Researcher: Which surface of the target does this nanobody cover? The target is a DUF5655 domain-containing protein from Bacteroidota.

Its sequence is: MRTYHPRLSEAKTWDYIEKRYIANWQDVHERLVELIRHIKSSDYKDRLYGSTSMDKLVISIYNPIDYDKEVLHITFDTWTRKWNFKYFAMPFQKPQFVRTYDEEQGIEKFDNFIKMLKWQKITSL

The starting nanobody is: QVQLQESGGGLVQPGGSLRLSCAASGTGASFYSAGWYRQAPGKERELVASIGSRGRTLYAESVEGRFTISRDNVKNTLYLQMNSLKPEDTAMYYCRDFRQPSWGQGTQVTVSS

In silico complex, binder last:
């Protein structure tokens, strides 16, 4: 694509994201709501920035979210009841890490994934 | 087992309109919370429209204002009205109920001058 396209996306508050999932997805994405509440109730709320694309949760350590930089995409497959985490380290490339987890592992695996990315140590840019 | 059959695709000029249909059949067939996906050559399948169990709709930014999803649970049919079509809407279109496995065969939409 060669037309000008802003590579920045406004981060939403975690309250906004929760309300949007409840309003649009409450019947099928209860696990994503639980994850969002986990983020809201933890130190993550001050270091992680979120946005959505349909049912995909987009998470970044940059505000505004910068698609020229690393980003984490989280989806939940409502039939298989499995999580899919995709980490993109570089723009326009295949994801560097792709992981699928069982339904009940979501919060634990999220914490482990953030630790693996070293996103818990983002106090200096 | 639930089977899905998409129809209504075709070749249209930019600015044209198409109405896609998705018929669900088989034991337990219904649309609870459902959506339309599309896949262009070389790209990932993407969700472009969804309708929740209570009828709330949501659209990808690229199609909002142009596409309208609806359903008829008496006929077990999901619809996508596509207006103001653009070349970038060219793709194979698939429907899915979010609680059912399976993709249908899809229906091709081609928008070219």
């Amino acid at each position: 694509m060669r037309t000008y396209h802003p590579r920045l996306s406004e981060a939403k508050t975690w309250d906004y994201i929760e309300k949007r999932y409840i309003a649009n997805w409450q019947d099928v994405h209860e696990r994503l709501v639980e994850l969002i509440r986990h983020i809201k109730s933890s130190d993550y709320k001050d270091r992680l920035y979120g946005s959505t694309s349909m049912d995909k949760l987009v998470i970044s350590i940059y505000n505004p979210i910068d698609y020229d930089k690393e980003v984490l995409h989280i989806t939940f497959d409502t039939w298989t009841r499995k999580w899919n985490f995709k980490y993109f380290a570089m723009p326009f490339q295949k994801p560097q890490f792709v992981r699928t987890y069982d339904e009940e592992q979501g919060i634990e695996k999220f914490d482990n994934f953030i630790k693996m990315l070293k996103w818990q140590k983002i106090t200096s840019l | 087992q639930v089977q899905l059959q998409e129809s209504g695709g075709g070749l249209v000029q930019p600015g044209g309109s198409l109405r896609l249909s998705c018929a669900a059949s088989g034991t337990g067939a219904s649309f609870y919370s459902a959506g339309w996906y599309r896949q262009a050559p070389g790209k990932e399948r993407e969700l472009v429209a969804s309708i929740g169990s209570r009828g709330r709709t949501l659209y990808a930014e690229s199609v909002e204002g142009r596409f309208t999803i609806s359903r008829d649970n008496v006929k077990n049919t999901l619809y996508l009205q596509m207006n103001s079509l653009k070349p970038e809407d060219t793709a194979m279109y698939y429907c899915r109920d979010f609680r059912q496995p399976s993709w249908g065969q899809g229906t091709q939409v081609t928008v070219s001058s």

Modeller: It covers a helical stretch carrying target A23, N24 and W25, loops bearing D27, V28, M54, T78 and W79, and strand residues D77 and K86. Numbering runs sequentially along each chain, without an antibody scheme. Every structure and binding verdict here comes from computation rather than experiment.

At the start, binder L58 in CDR2 rests against target N24, W25 and M54. Binder S50 and F98 also touch target W25, and the framework's E44 forms a salt bridge with target K86.

Researcher: Is L58G with F98L harmful or helpful?

Modeller: Very harmful, the predictions suggest. This candidate has no reliable docked position. Glycine removes the leucine side chain, while F98L replaces the CDR3 ring lying against target W25. Lost hydrophobic packing is a plausible cause, but neither mutation can be singled out, and neither is kept.

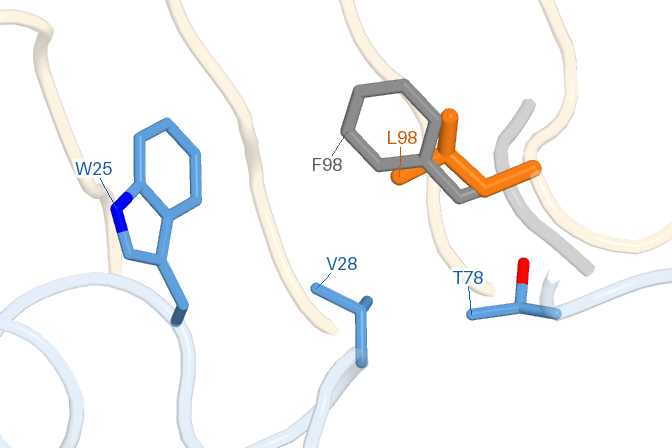
F98L beside target W25, V28 and T78, with the old side chain gray, the new one orange and target residues blue. Only one of the repeated predictions is pictured each time, with dashes for its possible hydrogen bonds; a bond that most other predictions lack is treated as absent in the text.

Researcher: Does the S50Y candidate show enhanced affinity over the parent sequence?

Modeller: Yes, predicted affinity is enhanced. Like serine, this CDR2 tyrosine touches target W25, but its ring probably offers the tryptophan more surface. Binder R56 gains a hydrogen bond to target N24, while binder F98 leaves target W25. S50Y joins the parent sequence.

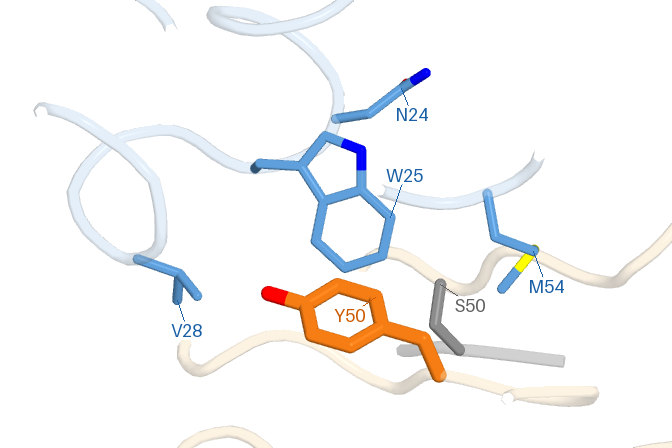
S50Y beside target N24, W25, V28 and M54.

Researcher: Explain briefly how R99K changes binding.

Modeller: It leaves predicted binding about as is. In the current parent sequence, this CDR3 arginine has no lasting contact, whereas lysine forms a salt bridge with target D27. The cost of shedding water may offset that attraction. Arginine stays.

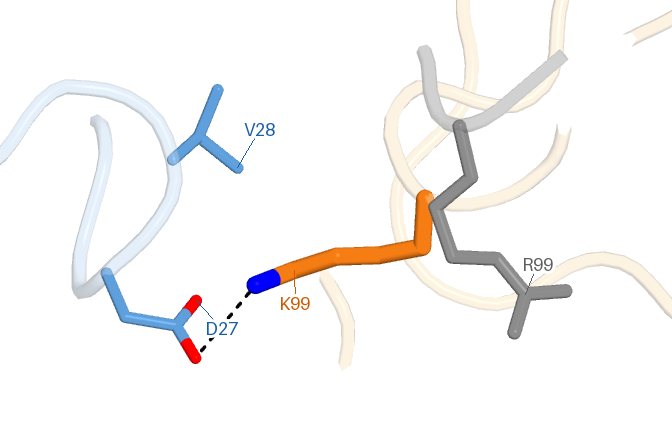
R99K beside target D27 and V28.

Researcher: What happens when the binder carries Y50S and L58Y?

Modeller: Predicted binding deteriorates sharply, and no convincing complex emerges. The pair takes one ring away from target W25 and adds another where leucine meets target N24, W25 and M54. The two CDR2 sites seem not to be interchangeable, and the candidate is dropped.

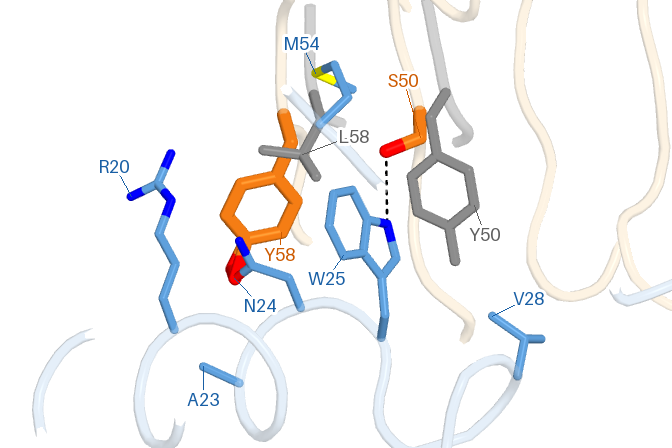
Y50S and L58Y beside target R20, A23, N24, W25, V28 and M54.

Researcher: Is R56W harmful or helpful?

Modeller: Harmful, by prediction. This CDR2 arginine lies against target N24 and hydrogen-bonds to it, while tryptophan finds no stable partner. A rigid ring probably cannot reproduce arginine's flexible polar reach, so binder R56 remains.

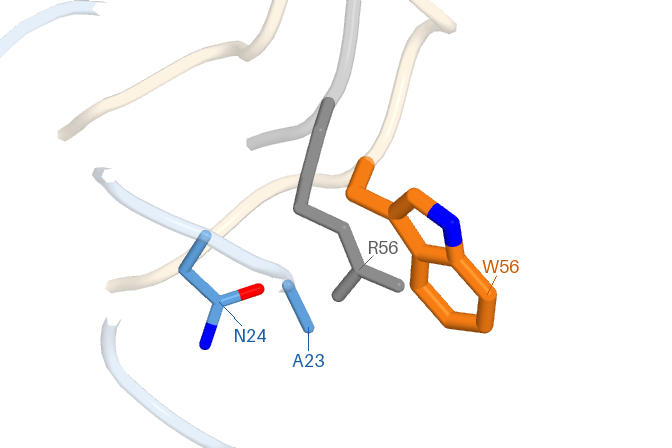
R56W beside target A23 and N24.

Researcher: Does Y50T with L58G enhance affinity over the parent sequence?

Modeller: No, expected affinity is greatly diminished, and the binder's placement becomes uncertain. Both mutations shrink side chains that touch target W25, plausibly leaving its ring poorly covered. Neither is kept.

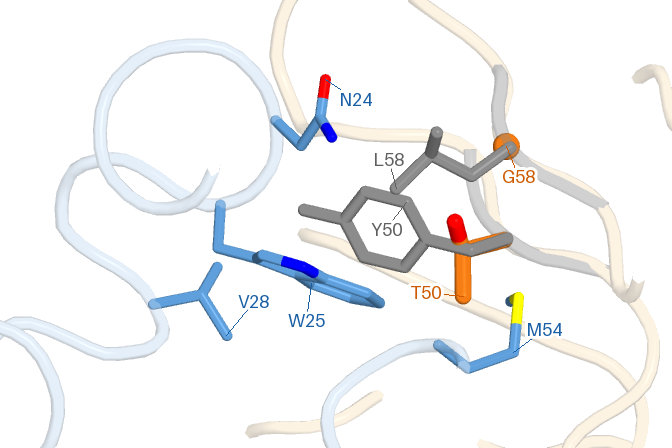
Y50T and L58G, laid onto the parent sequence's pose, beside target N24, W25, V28 and M54.

Researcher: How does S33Y change binding?

Modeller: It severely erodes modelled binding. This CDR1 serine only grazes target V28, yet with tyrosine no dependable docking remains. A light contact need not mean spare room, and the ring may crowd the target loop. Serine stays.

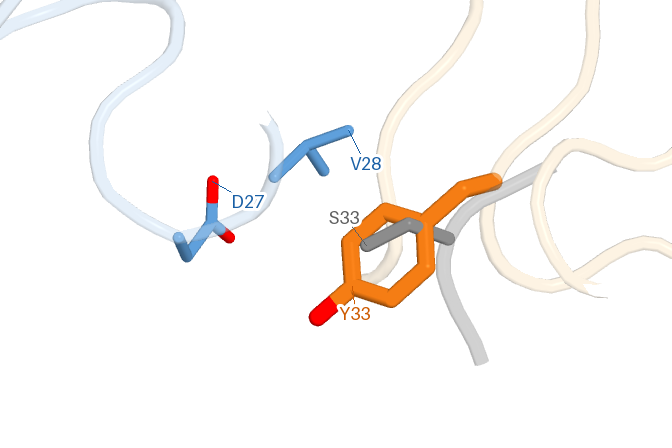
S33Y beside target D27 and V28.

Researcher: What happens to binding with P101T?

Modeller: It is predicted to stay about level. The CDR3 proline sits against target W79, which threonine only brushes. Binder S102 now meets that tryptophan and binder S53 hydrogen-bonds to target D27, perhaps compensating. The parent sequence keeps proline.

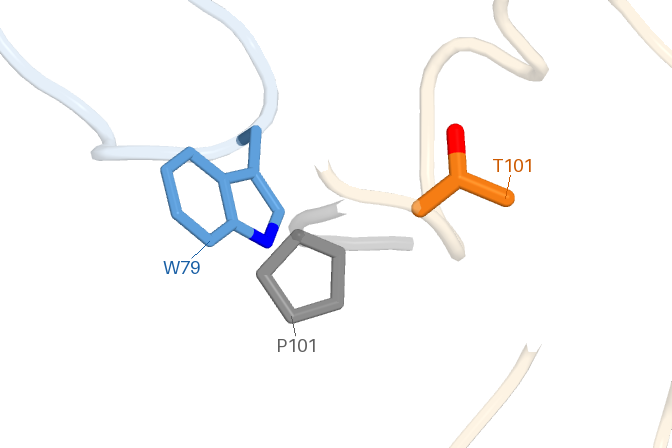
P101T beside target W79.

Researcher: Is L58Y with Q100S harmful or helpful?

Modeller: Strongly harmful in the predictions, with no trustworthy binding mode. Binder Q100 in CDR3 hardly reaches target W79, whereas binder L58 is well engaged. That makes L58Y the likelier cause, though this pair cannot establish it. Both are discarded.

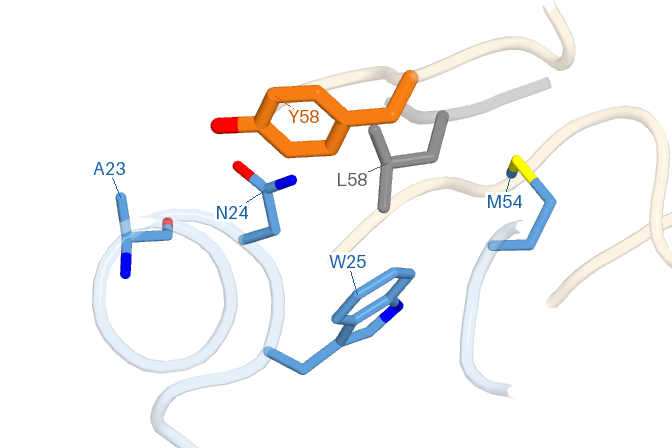
L58Y beside target A23, N24, W25 and M54.

Researcher: Does the candidate with Y50W and R54L show enhanced affinity?

Modeller: No, predicted affinity is drastically diminished, and the binder finds no clear seat on the target. Tryptophan may be too bulky for tyrosine's place against target W25. However, R54L also removes a charged CDR2 side chain that skims target Q26, so the cause is unresolved. Neither is kept.

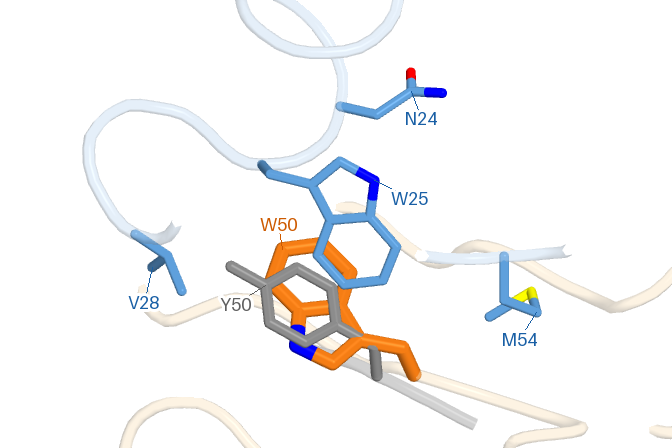
Y50W beside target N24, W25, V28 and M54.

Researcher: Explain briefly how L58Y alone changes binding.

Modeller: It badly erodes computed binding, again leaving no settled complex. Tyrosine's long, flat side chain probably fits poorly where leucine nestles among target N24, W25 and M54. This mutation is sufficient for a large loss, so it could account for both earlier pairs containing it. The parent sequence is unchanged.

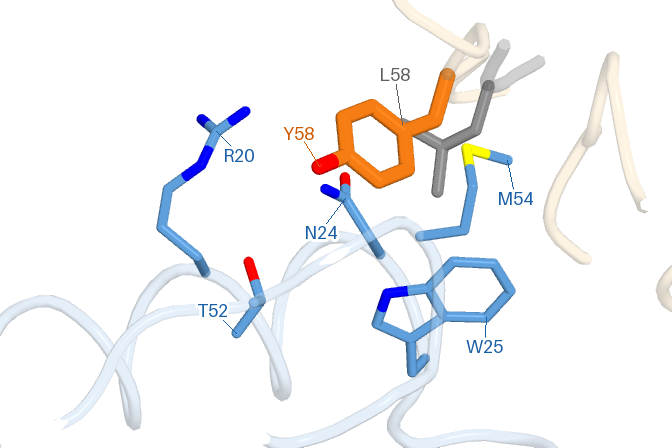
L58Y beside target R20, N24, W25, T52 and M54.

Researcher: What happens when the binder carries L58V and R99K?

Modeller: Predicted binding improves. Valine preserves the packing against target N24, W25 and M54, lysine hydrogen-bonds to the backbone of target D27, and binder S53 also bonds to that aspartate. Since R99K alone changes little, the gain probably reflects the compact valine or the combination. Both enter the parent sequence.

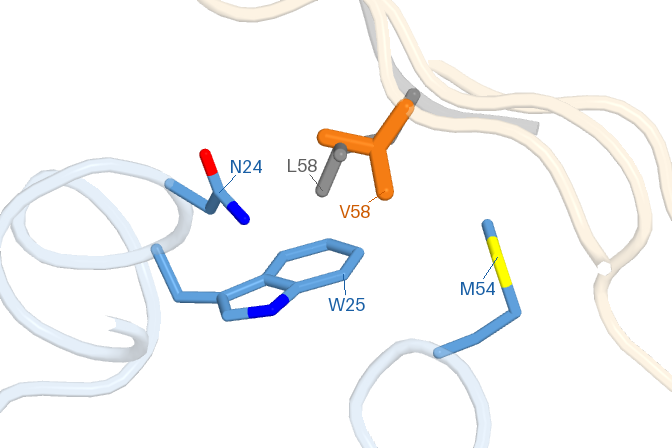
L58V beside target N24, W25 and M54.

Researcher: Is S53W with F98I harmful or helpful?

Modeller: Very harmful, as modelled. Tryptophan loses the CDR2 serine's hydrogen bond to target D27 and makes no lasting replacement. Isoleucine still touches target T78 but lacks phenylalanine's backbone hydrogen bond to it and its packing against target V28. Either mutation could matter, and the pair is dropped.

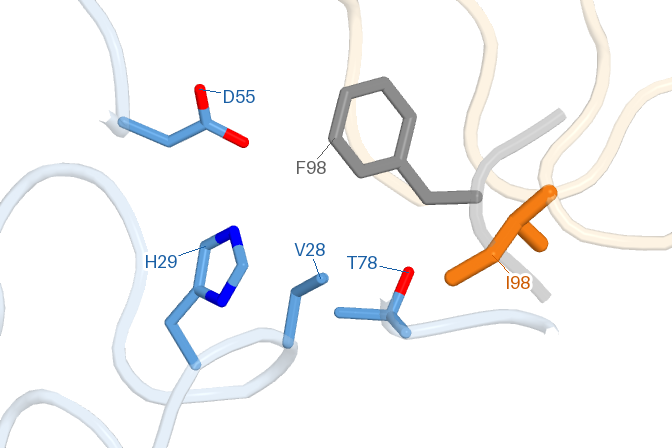
F98I beside target V28, H29, D55 and T78.

Researcher: Does the G52N candidate show enhanced affinity?

Modeller: Yes, enhanced in the predictions. Where this CDR2 glycine has no consistent contact, asparagine hydrogen-bonds to the backbone of target A23 and N24. Binder Y50 gains a hydrogen bond to target D27, and binder R54 and R56 engage target A23. The amide may anchor the whole loop. G52N is carried forward.

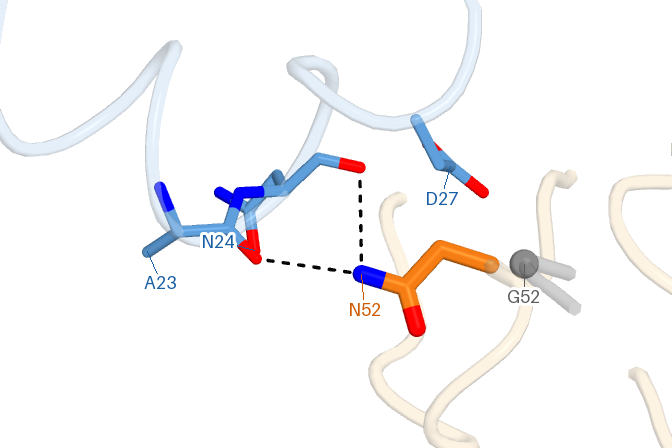
G52N beside target A23, N24 and D27.

Researcher: Explain briefly how Y50S changes binding now.

Modeller: It erodes computed binding. Serine hydrogen-bonds to target W25 but gives up tyrosine's packing there and its bond to target D27. Binder L47 also loses target W25, and binder S53 loses its bonds to target D27. Tyrosine seems to support its neighbours, and it stays.

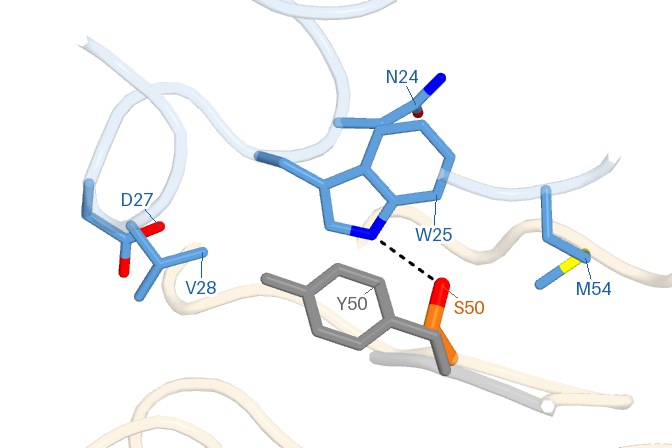
Y50S beside target N24, W25, D27, V28 and M54.

Researcher: What happens with Y32V and Q100T?

Modeller: Binding is expected to improve, though the contacts do not explain why. CDR1 position 32 has no steady partner before or after, binder position 100 still only brushes target W79, and binder S53 loses a hydrogen bond to target D27. Both mutations are kept, with neither credited alone.

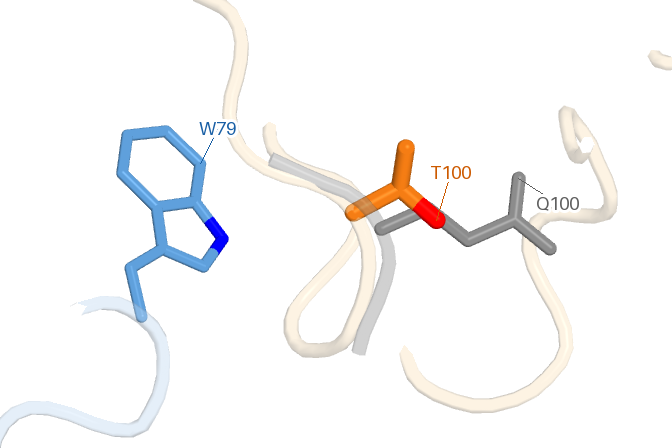
Q100T beside target W79.

Researcher: Which design comes out best overall?

Modeller: The one carrying Y32V, S50Y, G52N, L58V, R99K and Q100T. It is predicted to bind far better than the start, with a confidently modelled interface.

Its sequence is: QVQLQESGGGLVQPGGSLRLSCAASGTGASFVSAGWYRQAPGKERELVAYINSRGRTVYAESVEGRFTISRDNVKNTLYLQMNSLKPEDTAMYYCRDFKTPSWGQGTQVTVSS

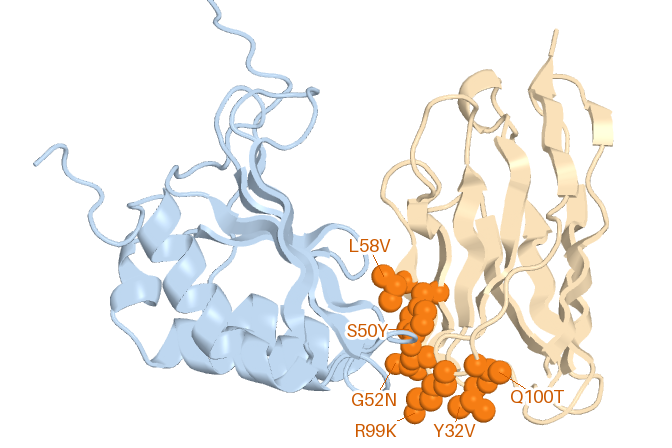
The whole final complex, target pale blue and binder pale orange, with side chains that differ from the start as orange spheres.

Researcher: What does this target want from a binder?

Modeller: The predictions favor well-fitted cover for target W25 and M54: tyrosine at binder position 50 and a modest aliphatic side chain at 58, supported by framework L47 and A60. Around that patch they favor polar partners, with binder N52 bonding to the target helix backbone, binder R56 alongside, and small serines at 33 and 53 meeting target D27.

In the final model, binder F98 and K99 lie against target V28, and binder R96, P101 and W103 against target W79. Binder E44 and R96 form salt bridges with target K86 and D77 respectively, though no mutation tests them.

The predictions disfavor tyrosine at binder 33 or 58, tryptophan at 56 and serine at 50. Glycine at 58, tryptophan at 50 or 53, and aliphatic replacements for F98 also look risky, although that evidence comes only from paired mutations.